# Shaping a three-helix binder for an oxidase-family domain

A tyrosine near the target's N terminus made an unusual landmark: in the starting model, its ring met side chains from two different binder helices. It belonged to a pyridoxamine 5'-phosphate oxidase N-terminal domain-containing protein from Candidatus Tectomicrobia, and its partner was a 91-residue minibinder.

Target sequence: MIAAYMIGAYMIGERTSAMASDDEIAAMLQSYRVGHLATADANAAPHLVPICFVYDGHAVYTAIDHKPKRAAGYRMKRIRNMLENPQVTFLIDYYEEDWLQLAYVMIQGRAQILESGPERQRALVLLEDKYPQYRERQLAQDSGLVIKIVPDSIRHWAWTGS

Starting binder: MTRAEALAEFARQIEVIEAAIELLEEEGLGSSQPGLELRNFLKVVQRSRAAAASGSSTEEQDERRVEANRRVLRRGLRQARRELERHRRRQ

Binder helix 1 lay along that tyrosine, Y10, and the target's nearby A3 and I7. Helix 2 followed the target from A27 to R33, while helix 3 reached Y10 and presented a row of arginines to the target's acidic D23, E24, E96 and D98.

All structures and outcomes here were computed from models of the interface, not measured. Each design made one or two swaps in the best binder so far, called the parent, and was compared with it.

## Around the rim of the site

The first design, R75→Y in helix 3, was a far poorer predicted binder. The arginine had formed a salt bridge with target E24 and rested against target Y94. Tyrosine cannot supply that positive charge, which may have been the problem, but the variant could not be placed reliably enough to read its contacts.

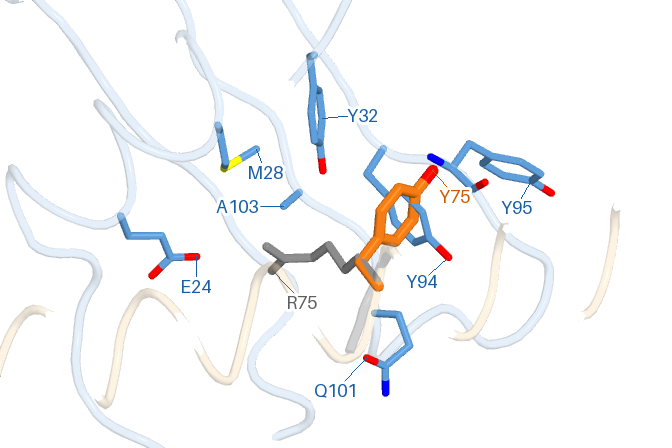
R75→Y laid onto the parent's pose, with the old side chain in gray, the new one in orange and target residues, including E24, M28 and Y94, in blue. These views use one predicted model apiece and draw its polar contacts as dashes; the description keeps to bonds found in a majority of the models.

Swapping R12→E in helix 1 left predicted binding about the same. The arginine had leaned on target Y10, whereas the glutamate only grazed it. That contact seemed dispensable, but with nothing gained, the parent stayed.

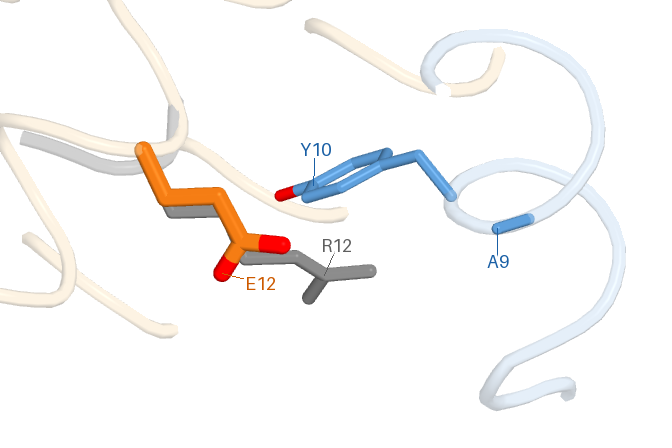
R12→E beside target A9 and Y10.

With K43→Q in helix 2, the modelled interaction got much weaker. The lysine had made only glancing contact with target D129, and the variant had no trustworthy placement. Attraction between those opposite charges may have mattered, though so faint a contact hardly explains so large a loss.

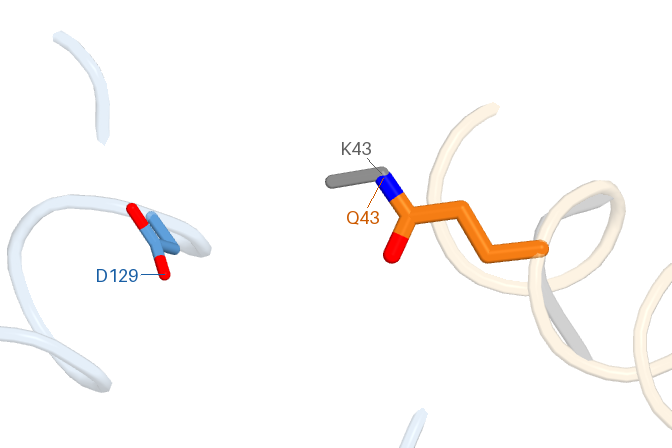
K43→Q laid onto the parent's pose, near target D129.

A20→R in helix 1 was predicted to destabilize the complex severely. The alanine had nestled against target I7, but the arginine found no lasting partner. The binder shifted, and its Q13 and V16 lost their hold on target Y10. A long, charged side chain probably did not fit where a methyl group had met a hydrophobic surface.

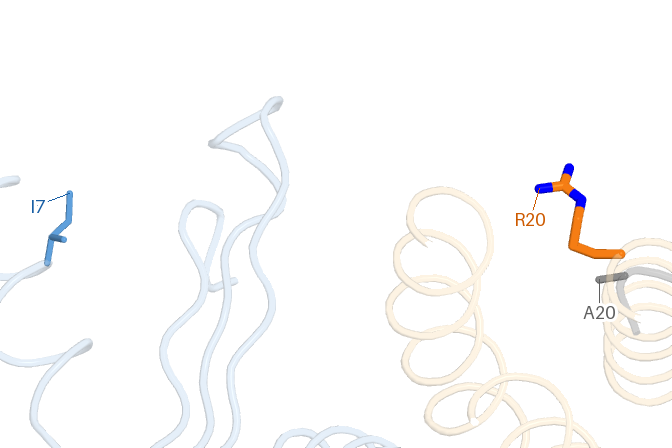
A20→R next to target I7.

## The target's charged loops

The helix 3 swap R78→N was predicted to strengthen binding. Arginine had formed salt bridges with target E96 and D98 and lain against M11, E96 and Q101. The shorter asparagine instead hydrogen-bonded to target Y94 and E96, suggesting that a compact amide suited this spot better than a long cation. Binder R74 also gained contact with target M11, while binder L77 left Y10 and binder R82 lost its hydrogen bond to Y94. This design became the parent.

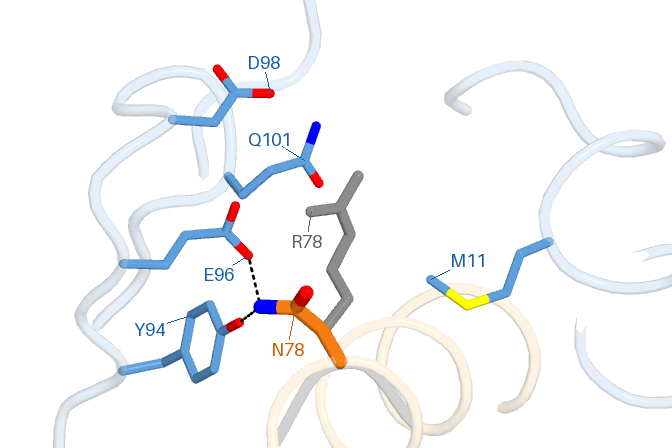
R78→N among target M11, Y94, E96, D98 and Q101.

L36→E in helix 2 gave a better predicted binder and was carried forward too. Both side chains rested against target R33. Glutamate plausibly added a favorable charge beside that arginine, although no salt bridge appeared between them. The binder also moved: its R74 traded target M11 for a salt bridge with E96, and its L73 and L77 lost contact with target Y10 and I7, respectively. The benefit may therefore not have been purely local.

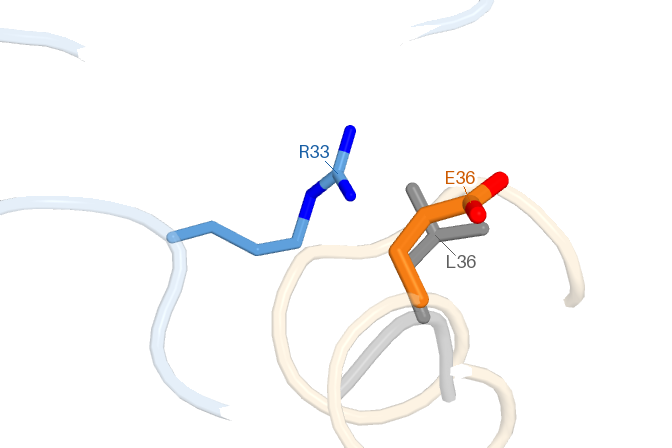
L36→E beside target R33.

## Along the target's helices and strands

Combining E67→Q and R75→Y in helix 3 was predicted to weaken binding. Position 67 had no consistent target contact before or after. The tyrosine settled against target M28, Y94 and A103, but the salt bridge to E24 was gone. Since R75→Y had already fared badly alone, it was the likelier cause, with its new packing apparently unable to replace the charge pair.

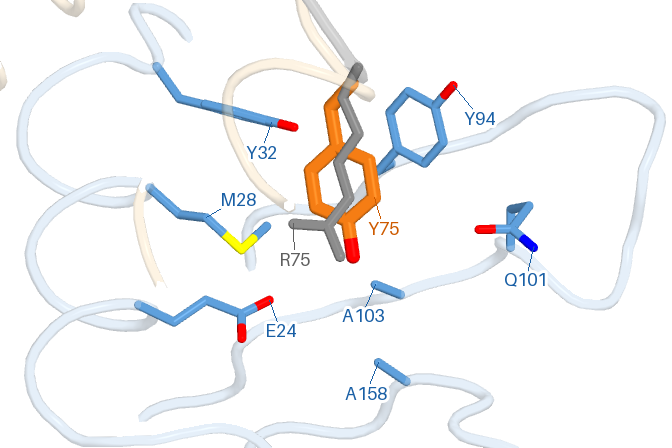
R75→Y among target E24, M28, Y94 and A103.

E15→N in helix 1 made no appreciable difference to predicted binding and was not kept. The glutamate had no regular partner, and the asparagine merely brushed target M6. Binder V16, A19 and A20 picked up contacts along the same target helix, a reminder that added contacts need not improve a design.

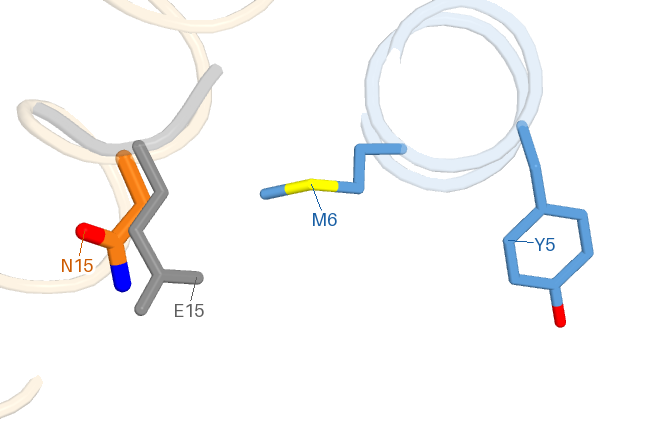
E15→N near target Y5 and M6.

The modelled interaction became far weaker with F41→V in helix 2. Phenylalanine had only skimmed target A27 and S31, and valine still skimmed S31, so the direct contacts explained little. Nearby, however, binder E37 lost its packing against target Y32 and its hydrogen bond to the R33 backbone, and binder V44 parted from target Q30. The large ring may have helped hold helix 2 in position for its neighbors.

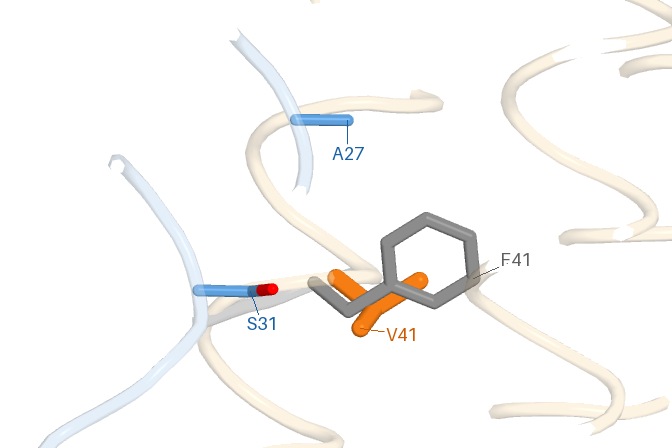
F41→V beside target A27 and S31.

Reversing a helix 3 charge with R74→E was predicted to diminish binding. A salt bridge to target E96 gave way to a hydrogen bond with target Q101. The surrounding hydrogen bonds rearranged, with binder R75 and R82 gaining links to target Y94 while binder N78 lost its own. A carboxylate was probably unwelcome so near the target's acidic loop.

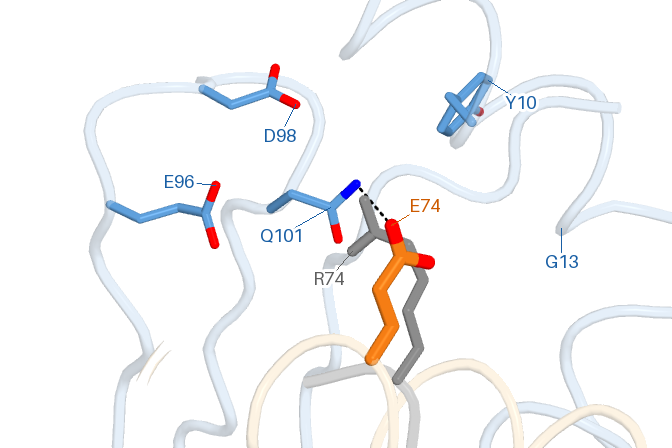
R74→E near target E96, D98 and Q101.

A design pairing N40→S in helix 2 with R75→F in helix 3 was a poorer predicted binder. Serine stayed against target S31 but replaced asparagine's hydrogen bond to that residue's backbone with one to target R33. Phenylalanine, like tyrosine earlier, lay against target M28, Y94 and A103 without bridging to E24, and the binder shifted. The two effects could not be separated, though the result fitted a preference for arginine at 75.

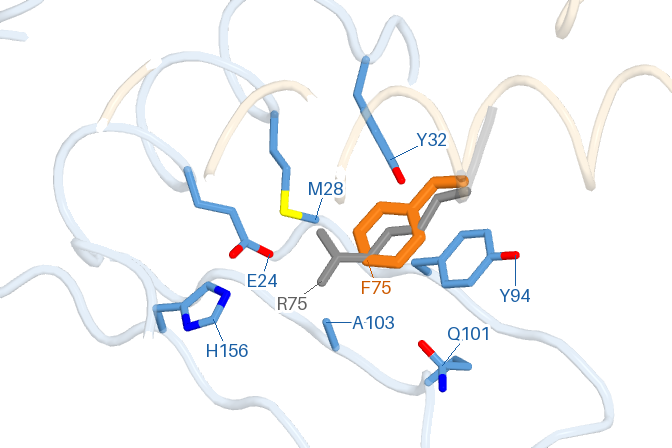
R75→F among target E24, M28, Y94 and A103.

## The flanks of the binder's helices

Predicted binding held steady with E67→L in helix 3, and the parent was retained. Neither glutamate nor leucine engaged the target consistently, which probably explains why such different side chains were interchangeable.

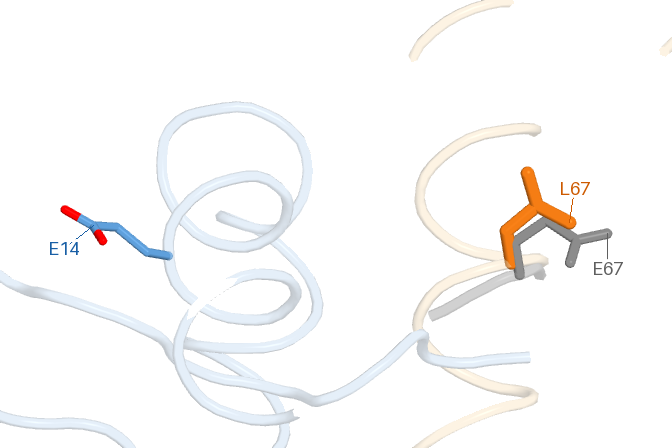
E67→L with target E14.

Together, Q33→L in helix 2 and N69→L in helix 3 were predicted to stabilize the complex. The glutamine had hardly reached target R33 and V34, whereas its replacement packed against R33, whose side chain offers a hydrocarbon stretch below the charged tip. Position 69 went from no stable contact to a light touch on target A27. Binder E9 also gained a hydrogen bond to target Y10, and binder R12 and V16 closed against that ring. Neither leucine was tested alone, so the credit belonged to the pair, and both entered the new parent.

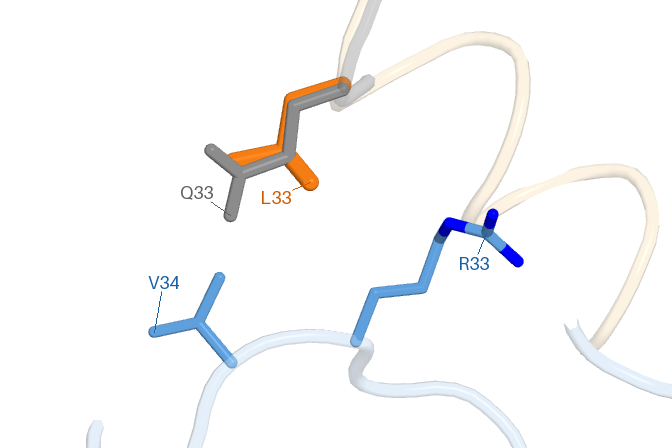
Q33→L beside target R33 and V34.

After R71→T in helix 3, the modelled interaction was about as strong as before, so the swap was dropped. Threonine touched target E24 without arginine's salt bridge, and binder R47 lost its hydrogen bond to target Q30. Binder R75 still paired with E24, perhaps making another bridge unnecessary.

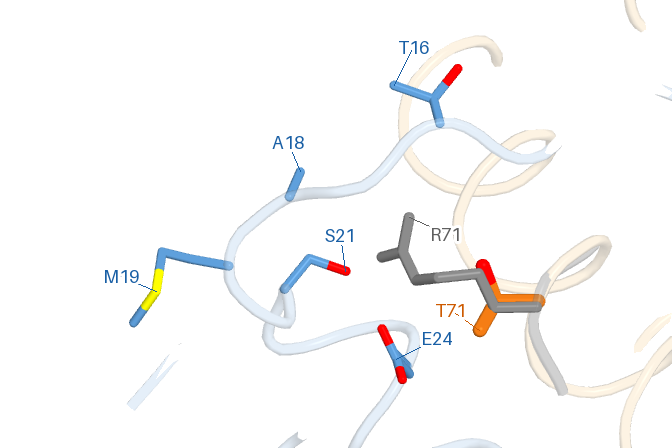
R71→T near target T16, M19 and E24.

The neighboring swap R70→E was predicted neither to boost nor to diminish binding, and it was not adopted. Arginine had faintly contacted target Y10 and T16, while glutamate had no persistent partner. The binder shifted, and its E9, R12 and V16 lost their recently gained contacts with Y10, which suggested that those contacts were not essential.

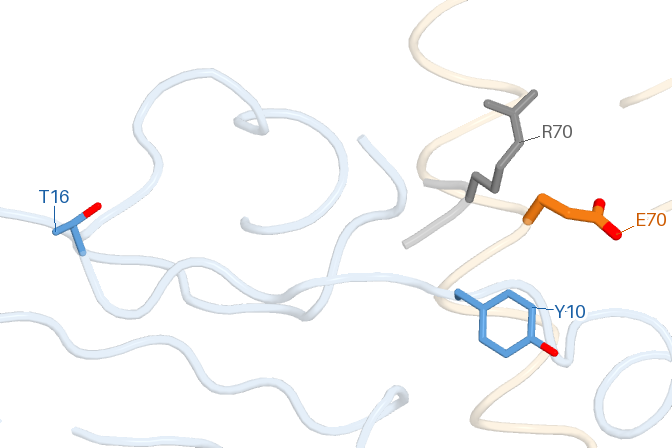
R70→E near target Y10 and T16.

A19→L in helix 1 produced a comparable predicted binder, leaving the parent in place. Alanine had sat against target A3 and M6, but leucine only just reached target I2. Binder E9, A20 and R74 lost contacts with target Y10, I7 and M11, respectively. The contacts did not reveal why these losses were tolerated.

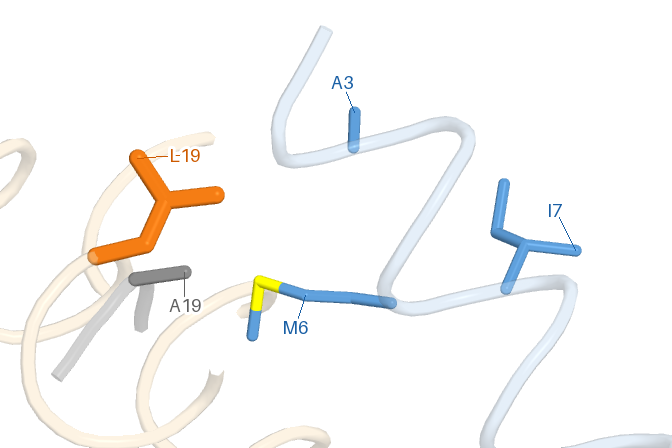
A19→L beside target A3, M6 and I7.

## The whole interface

The best design carried Q33→L, L36→E, N69→L and R78→N. It was a far better predicted binder than the starting sequence, with a confidently modelled interface.

Final binder: MTRAEALAEFARQIEVIEAAIELLEEEGLGSSLPGEELRNFLKVVQRSRAAAASGSSTEEQDERRVEALRRVLRRGLNQARRELERHRRRQ

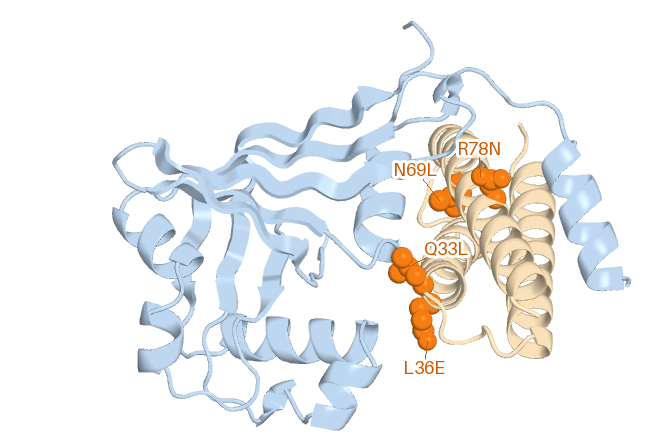
The final complex, with the target in pale blue, the binder in pale orange and side chains that differ from the start as orange spheres.

On binder helix 3, the predictions favored specific pairings over positive charge everywhere: arginine at 75 to bridge to target E24, and asparagine at 78 to hydrogen-bond with target Y94 and E96. Arginine was preferred to glutamate at 74, while leucines at 73 and 77 covered the target's Y10 region.

On helix 2, they favored surrounding target R33 with glutamate at 36 and leucine at 33, the latter tested only alongside leucine at 69. Binder E37 and N40 supplied hydrogen bonds to the target backbone, with a bulky phenylalanine preferred at 41. Helix 1 did best with a small alanine at 20, facing target I7.

Binder positions 12, 15, 19, 67, 70 and 71 tolerated the single swaps tried. The changes to avoid, by these predictions, were an aromatic ring at 75, an acid at 74, a long charged residue at 20, a small valine at 41 and glutamine in place of lysine at 43.